# Tuning a minibinder against a Helicobacter tRNA methyltransferase

The starting design was a 65-residue helical minibinder that laid its first two helices against a putative tRNA (cytidine(34)-2'-O)-methyltransferase from Helicobacter. All structures and binding outcomes here were computed predictions, not laboratory measurements.

Target sequence: MFNIVLVEPRIPQNTGNIGRLCVAGWGRLHLIHPLGFSVSQKEIKRSGMDYWQKLEVIEWENLSSFWQKHPVGENHFFFSTKAQSNYFGASFSDECFLYFGREDAGLDTKILEQYPNQTYKLPMREGRSINLATCVGAVLYEAIRQNLQLLEGG

Starting binder: DAARREELFRQANELYEELLDRAEERGDDDDDEGIFDRMERLYEQIVDGEDAEELLERVAAAVRQ

Folding the sequences together gives this model.
């Protein structure tokens, strides 16, 4: 299982779509507040999530409380358009943590400065930022590709 | 500015909750799907830092009819 960590997401449809992706793709979803919306049964139904009882979703008051439970280690990876390295070179282990920032601002640059060797980007030819749910899908399925034999062998 | 975007997200999220309530009461129909599409465009304008206030007002009117 991979830990998808959404830090302060702002758009409920992206979070709903990522939740659906997590059910399909060995994902555990962590939501770091503030969100700006509530994770309600209505939102889950509207996003097409008929798998709500299968979705492992954990909400956290802030990053500090999350890191008290899950201290940052070498298997924590931070995704930002401001990173120097593309994510294809990252080695994702089972049970790793994959962090994504808010749609309008990304991750706090202080995180990127503290963990520069664990910060990665999706390479882009040109254009504006890729949709949050699309970014998560790309990274999660690369993590699955690297670990598929282990995930299926259980 | 960041404070303005936070207020716009708050207002958009309030409308989104109202739209979900409306869709549940009426069932899924083509008029509601068009409003959901406008909600998506509204969020994109907020993220991009565009002038979202006009679209927000139009969505609010559509949701509350």
């Amino acid at each position: 299982m991979f830990n998808i960590v959404l830090v302060e997401p702002r758009i409920p449809q992206n979070t709903g779509n990522i939740g659906r992706l997590c059910v399909a793709g060995w994902g555990r979803l962590h939501l770091i507040h503030p969100l700006g919306f509530s994770v309600s049964q209505k939102e889950i139904k509207r996003s097409g999530m008929d798998y709500w009882q299968k979705l492992e979703v954990i909400e956290w008051e802030n990053l500090s409380s999350f890191w008290q439970k899950h201290p940052v280690g070498e298997n924590h990876f931070f995704f930002s358009t401001k990173a120097q390295s593309n994510y294809f070179g990252a080695s994702f282990s089972d049970e790793c943590f994959l962090y994504f920032g808010r749609e309008d601002a990304g991750l706090d640059t202080k995180i990127l400065e503290q963990y520069p060797n664990q910060t990665y980007k999706l390479p882009m030819r040109e254009g504006r930022s890729i949709n949050l749910a699309t970014c998560v899908g790309a990274v999660l399925y690369e993590a699955i590709r690297q670990n598929l034999q282990l995930l299926e062998g259980g | 500015d960041a404070a303005r975007r936070e207020e716009l997200f708050r207002q958009a999220n309030e409308l989104y909750e109202e739209l979900l309530d409306r869709a549940e009461e009426r069932g899924d129909d083509d008029d509601d799907e068009g409003i959901f599409d406008r909600m998506e465009r509204l969020y994109e304008q907020i993220v991009d830092g565009e002038d979202a206030e006009e679209l927000l007002e139009r969505v609010a009117a559509a949701v509350r009819q």

Binder F9, Y16 and Y43 covered the target's R10 to Q13 stretch. Around them, binder R5 paired with target D104, while acidic side chains met target R10, K42, R46, R102 and R128.

## Mutant 1

The mutations were E to D at position 6, F to L at 9 and L to V at 20. E6 had paired with target R10 and R102, F9 had touched target R10, I11 and D104, and L20 target K42, E43 and R46.

The prediction for this mutant was weaker binding. V20 kept its partners, but D6 lost target R10 and neared the like-charged D104, while L9 retained only target R10. The shorter side chains probably lacked reach.

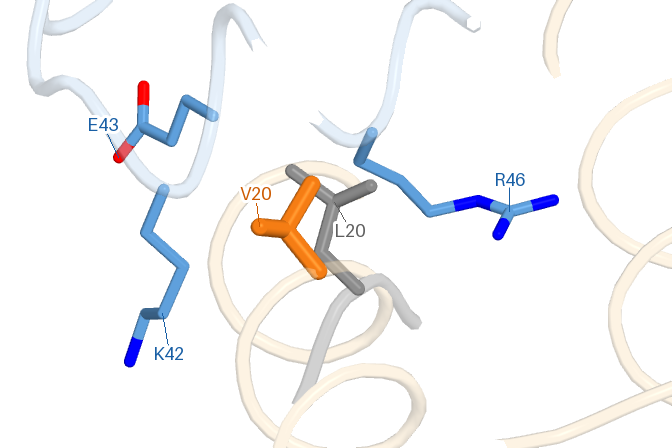
L to V at position 20, with the old side chain gray, the new one orange, and target K42, E43 and R46 blue. Only one of the repeated predictions is pictured each time, with dashes for its possible hydrogen bonds; the text goes by what most predictions agree on, which may be fewer bonds.

## Mutant 2

Helix 2 received F to Y at position 36 and Y to R at 43. F36 had rested against target R46, and Y43 against target I11, P12 and Q13.

With these applied, binding was expected to weaken sharply. No reliable placement emerged, perhaps because charged arginine suited the target's nonpolar I11 and P12 poorly.

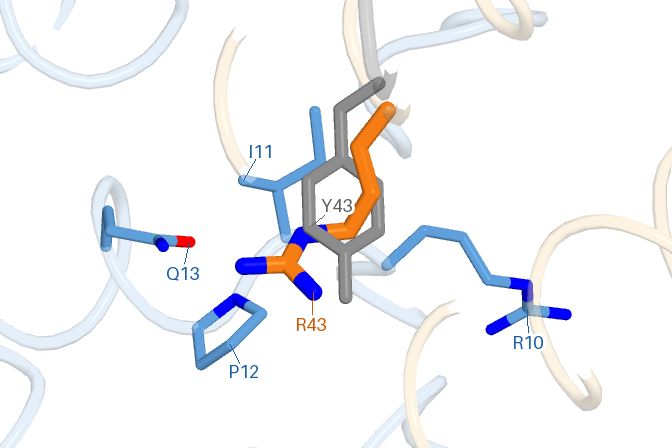
Y to R at position 43, beside target R10 to Q13.

## Mutant 3

Helix 1 took E to W at position 6 and N to W at 13. E6 had bridged target R10 and R102, and N13 had hydrogen-bonded to the target's G36 backbone.

The modelled mutant engaged the target far less strongly than the running best did. Its position was uncertain; two bulky rings may have crowded these polar sites.

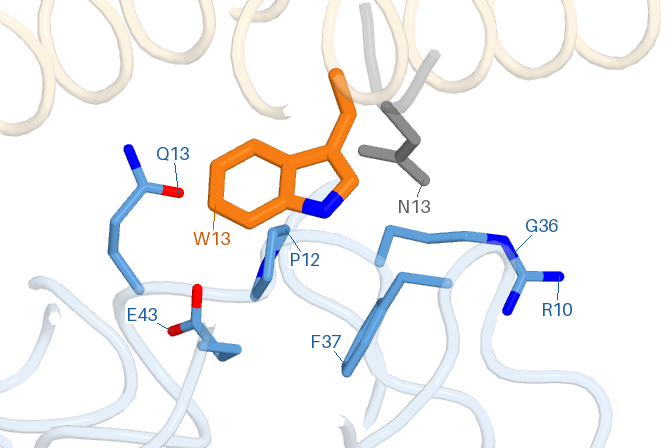
N to W at position 13, overlaid on the earlier pose near target R10, G36 and F37.

## Mutant 4

E to N at position 6 accompanied V to K at 47. E6 had paired with target R10 and R102, while V47 had touched target E103 and D104.

This mutant was predicted to bind better and became the running best. N6 hydrogen-bonded to target R102, and K47 lay against target I11, E103 and D104. Lysine plausibly suited that acidic loop, though either mutation could have been responsible.

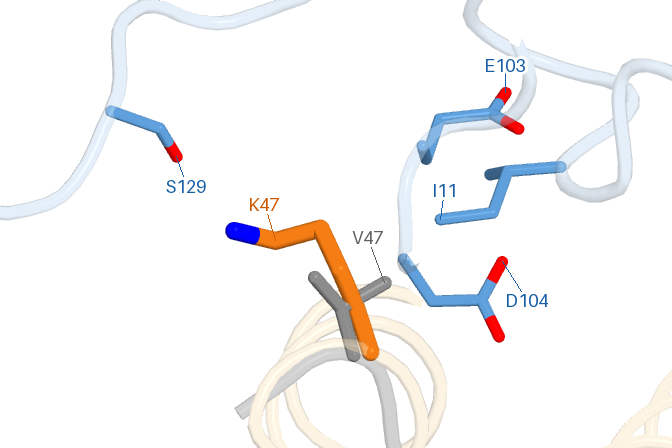
V to K at position 47, beside target I11, E103 and D104.

## Mutant 5

R to K at position 5 and D to Y at 21 replaced the salt-bridge partners of target D104 and K42, respectively.

With both changes, predicted binding weakened. K5 touched target D104 without bridging, and Y21 found no lasting partner. Losing two ion pairs was the likely cost.

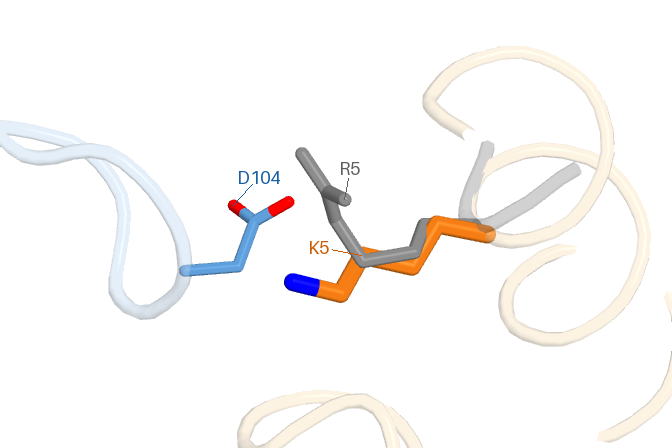
R to K at position 5, beside target D104.

## Mutant 6

The mutations were R to E at position 5 and D to L at 48. R5 had paired with target D104, and D48 with target R128.

Computed engagement fell far below the running best's, with no dependable pose. Glutamate may have repelled target D104, and leucine could not form a salt bridge.

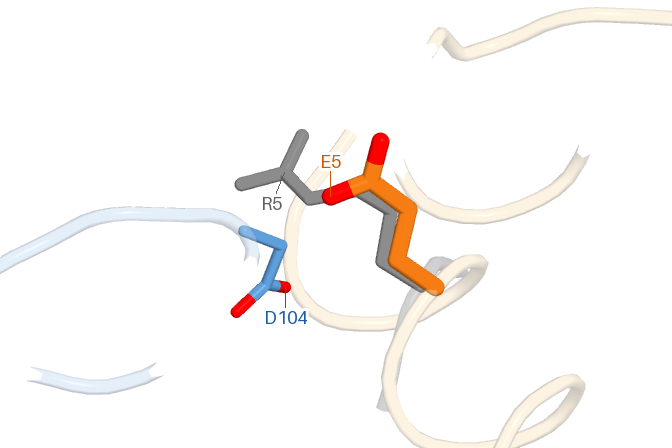
R to E at position 5, beside target D104.

## Mutant 7

F to K at position 9 came with E to D at 24. F9 had covered target R10, I11 and D104, and E24 had paired with target K45.

Here the prediction was much worse binding. The binder found no convincing placement, possibly because a positive charge replaced aromatic packing beside target R10.

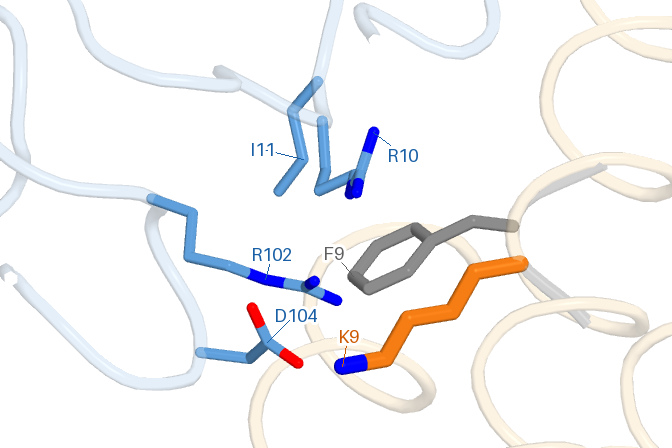
F to K at position 9, overlaid on the earlier pose near target R10, I11 and D104.

## Mutant 8

Helix 1 received R to N at position 5, Y to K at 16 and L to W at 20. R5 had bridged to target D104, Y16 had contacted target P12, Q13 and E43, and L20 target K42 and R46.

Together, these were expected to weaken binding greatly. The pose was unresolved, leaving lost charge pairing, lost ring packing and crowding as possible causes.

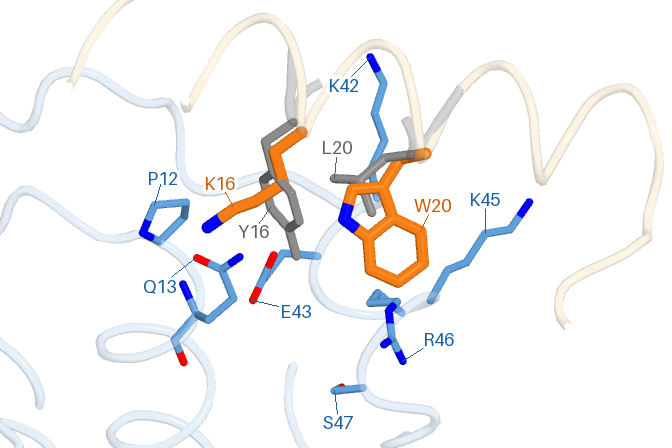
Y to K at position 16 and L to W at 20, overlaid on the earlier pose near target P12, Q13, K42 and R46.

## Mutant 9

This combined E to K at position 17, D to P at 21 and K to S at 47. E17 had grazed target S38 and K42, D21 had paired with target K42, and K47 had touched target I11, E103 and D104.

The modelled mutant held the target less strongly than the running best did. K17 bridged to target E43, but P21 lost target K42 and S47 lost target I11. Proline may also have strained helix 1.

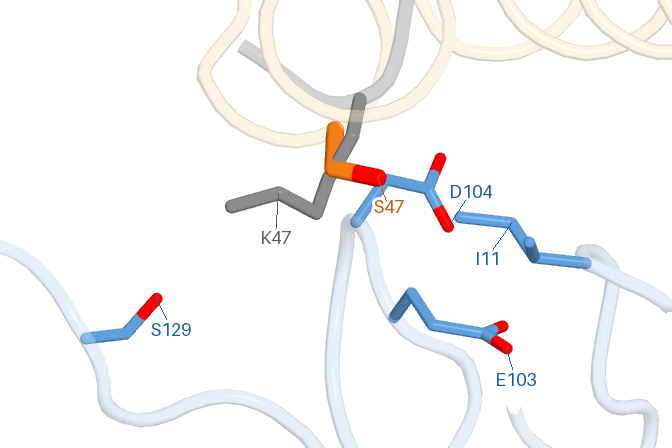
K to S at position 47, beside target I11, E103 and D104.

## Mutant 10

Y to W at position 16 accompanied K to V at 47. Y16 had covered target P12 and Q13 and hydrogen-bonded to target E43; K47 had touched target I11, E103 and D104.

The predicted result was better binding, making this the running best. W16 kept target P12 and Q13 without the hydrogen bond, V47 touched target E103, and binder N13 gained a bond to the target's R10 backbone. Tryptophan's broader ring may have fitted the proline better, though it was not tested alone.

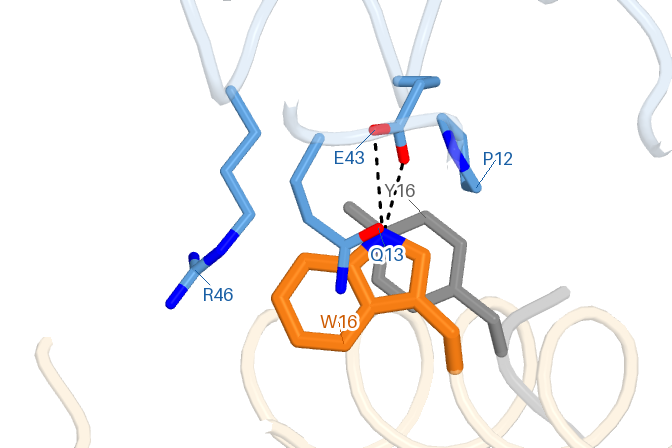
Y to W at position 16, beside target P12, Q13 and E43.

## Mutant 11

The mutations were N to Q at position 6, W to Y at 16 and E to Q at 24. N6 had hydrogen-bonded to target R102, W16 had covered target P12 and Q13, and E24 had brushed target K42.

With these applied, computed binding weakened sharply. Y16 regained its bond to target E43, but Q6 and Q24 only skimmed the surface. Lost hydrogen bonds to target R102 and the R10 backbone may have contributed, along with the smaller ring.

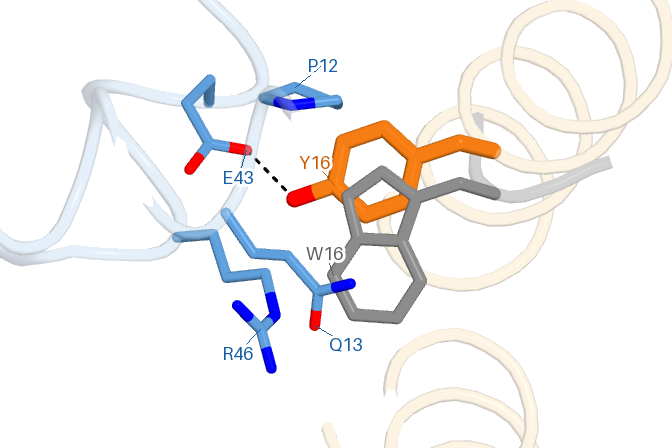
W to Y at position 16, beside target P12, Q13 and E43.

## Mutant 12

N to E at position 6 came with R to Q at 38. N6 had bonded to target R102, while R38 had no regular target partner.

Predicted engagement was weaker than the running best's. E6 bridged target R10 and R102, Q38 stayed free, and binder R5 lost its packing against target D104. The contacts did not clearly explain the decline.

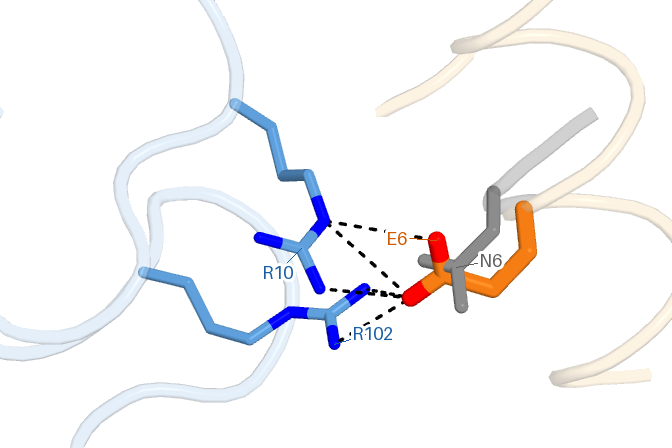
N to E at position 6, beside target R10 and R102.

## Mutant 13

E to K at position 17 and A to T at 23 changed two helix 1 residues without persistent target contacts.

This mutant was predicted to bind about the same and was not kept. K17 reached target E43 and T23 remained unengaged, suggesting that both positions were peripheral.

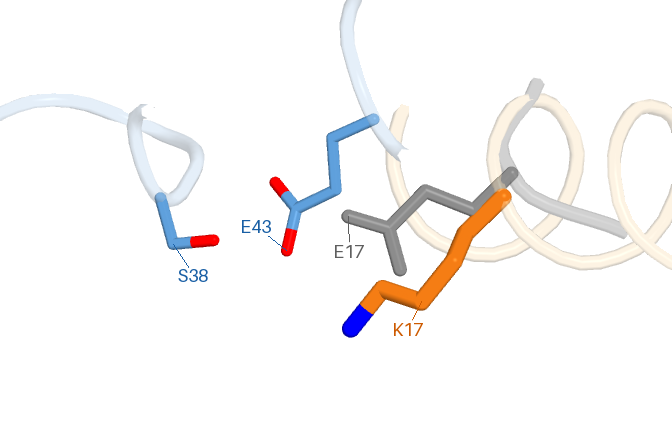
E to K at position 17, beside target S38 and E43.

## Mutant 14

W to Y at position 16 accompanied L to A at 20. W16 had covered target P12 and Q13, and L20 had touched target R46.

With both in place, binding was expected to weaken. Y16 retained only target Q13, while A20 still met target R46. The smaller side chains probably buried less surface.

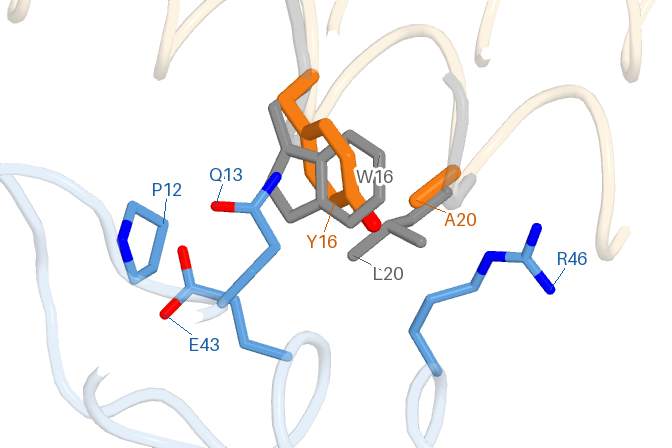
W to Y at position 16 and L to A at 20, beside target P12, Q13 and R46.

## Mutant 15

This combined N to E at position 6, E to Q at 40 and R to E at 58. N6 had bonded to target R102; neither E40 in helix 2 nor R58 in helix 3 had consistently reached the target.

The modelled mutant engaged the target more strongly than the running best did, and replaced it. E6 bridged target R10 and R102 despite nearby target D104, and E58 stayed free. Q40 lay against target Q13 and hydrogen-bonded to target N14, while the binder's F36 backbone bonded to target Q13. Since E6 also appeared in the weaker mutant 12, Q40's amide was a plausible but unproven contributor.

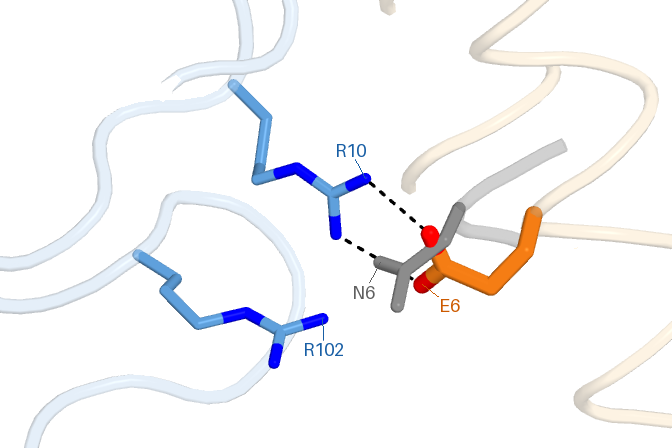
N to E at position 6, beside target R10 and R102.

## Mutant 16

The mutations were R to N at position 5, Q to N at 40 and V to R at 47. R5 had paired with target D104, Q40 had contacted target Q13 and N14, and V47 target I11, E103 and D104.

The prediction was far worse binding. Both asparagines merely grazed their partners, apparently too short to bond, and R47 lost target I11.

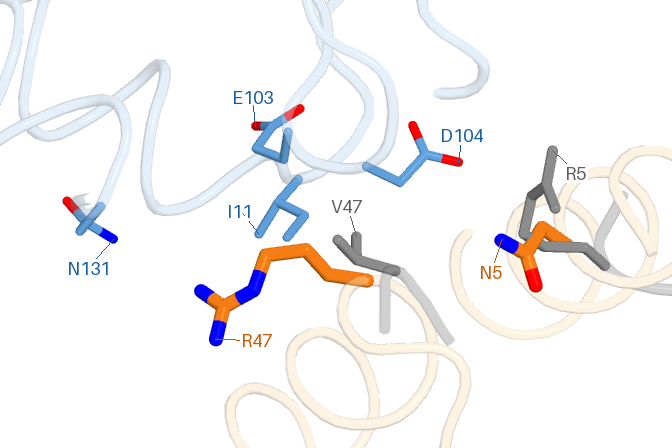
V to R at position 47 and R to N at 5, beside target I11, E103 and D104.

## Mutant 17

F to H at position 36 came with Y to F at 43. F36 had contacted target Q13 and R46, and Y43 target I11 and P12.

With these applied, predicted binding weakened. Those contacts survived, and H36 added a hydrogen bond to target R46, so the contacts left the loss unexplained.

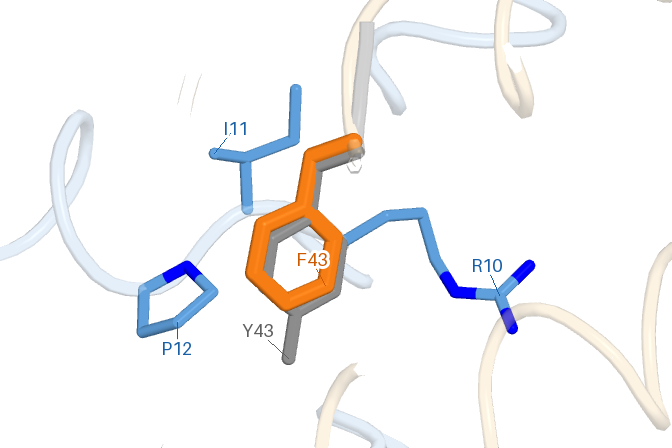
Y to F at position 43, beside target R10, I11 and P12.

## Mutant 18

This combined R to Y at position 5, E to N at 6 and Y to R at 43. R5 had paired with target D104 and E6 with target R10 and R102; Y43 had covered target I11 and P12.

Computed engagement was far weaker than the running best's, with no trustworthy placement. N6 had been tolerated earlier, so suspicion fell on losing R5's charge and Y43's ring.

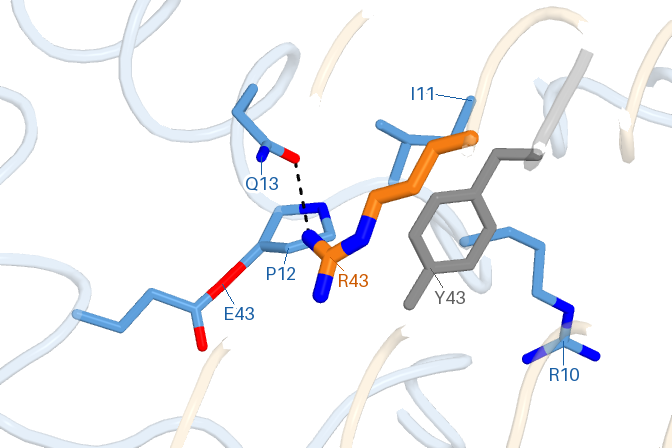
Y to R at position 43, beside target I11, P12 and Q13.

## Mutant 19

F to Y at position 36 accompanied E to D at 44. F36 had contacted target Q13 and R46, while E44 had brushed target I11 and N131.

This mutant was predicted to bind much worse. Y36 kept both partners, D44 grazed only target I11, and binder V47 lost that residue. These small shifts hardly explained so large a drop.

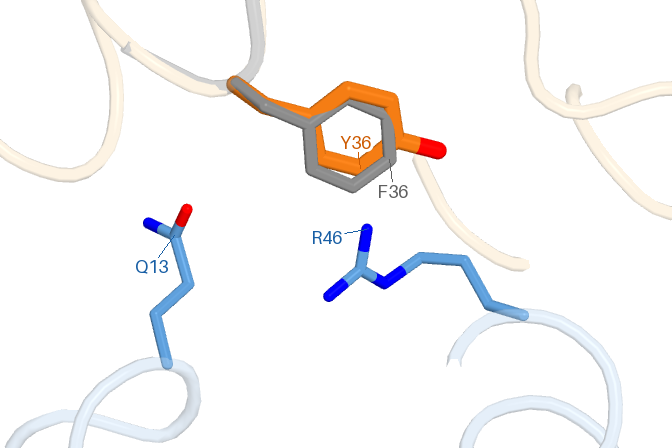
F to Y at position 36, beside target Q13 and R46.

## What the predictions favored

Mutant 15 was the overall best, with a confidently modelled interface and far better predicted binding than the start. Its net mutations were Y to W at position 16, E to Q at 40 and R to E at 58.

Final binder: DAARREELFRQANELWEELLDRAEERGDDDDDEGIFDRMQRLYEQIVDGEDAEELLEEVAAAVRQ

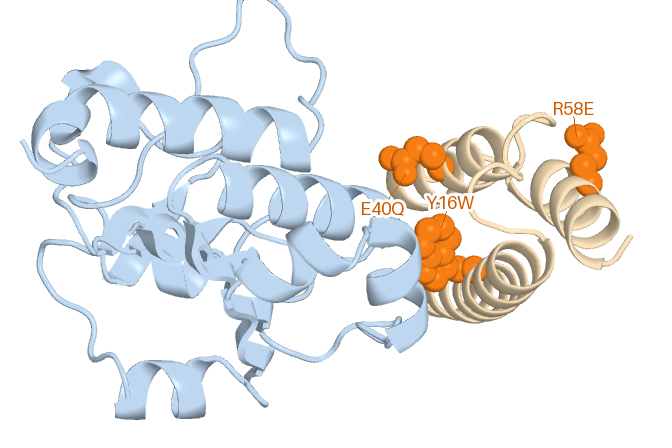
The final complex, with the target pale blue, the binder pale orange and side chains differing from the start as orange spheres.

The predictions favored aromatic cover over the target's R10 to Q13 stretch, supplied by binder F9, W16 and Y43, with Q40's amide reaching target N14. Nonpolar L20 and F36 met the target's K42 to R46 helix, and V47 met target I11, E103 and D104, where lysine was also tolerated.

Around this core, they favored complementary charges: binder R5 for target D104, and D21 for target K42. Position 6, facing target R102, accepted glutamate or asparagine depending on context.

Because mutations came in groups, the cautions remained inferences. The predictions argued against putting charges in place of the central rings, replacing R5, D21 or F36, shortening residues 20 or 40, and adding bulky rings at 6 and 13.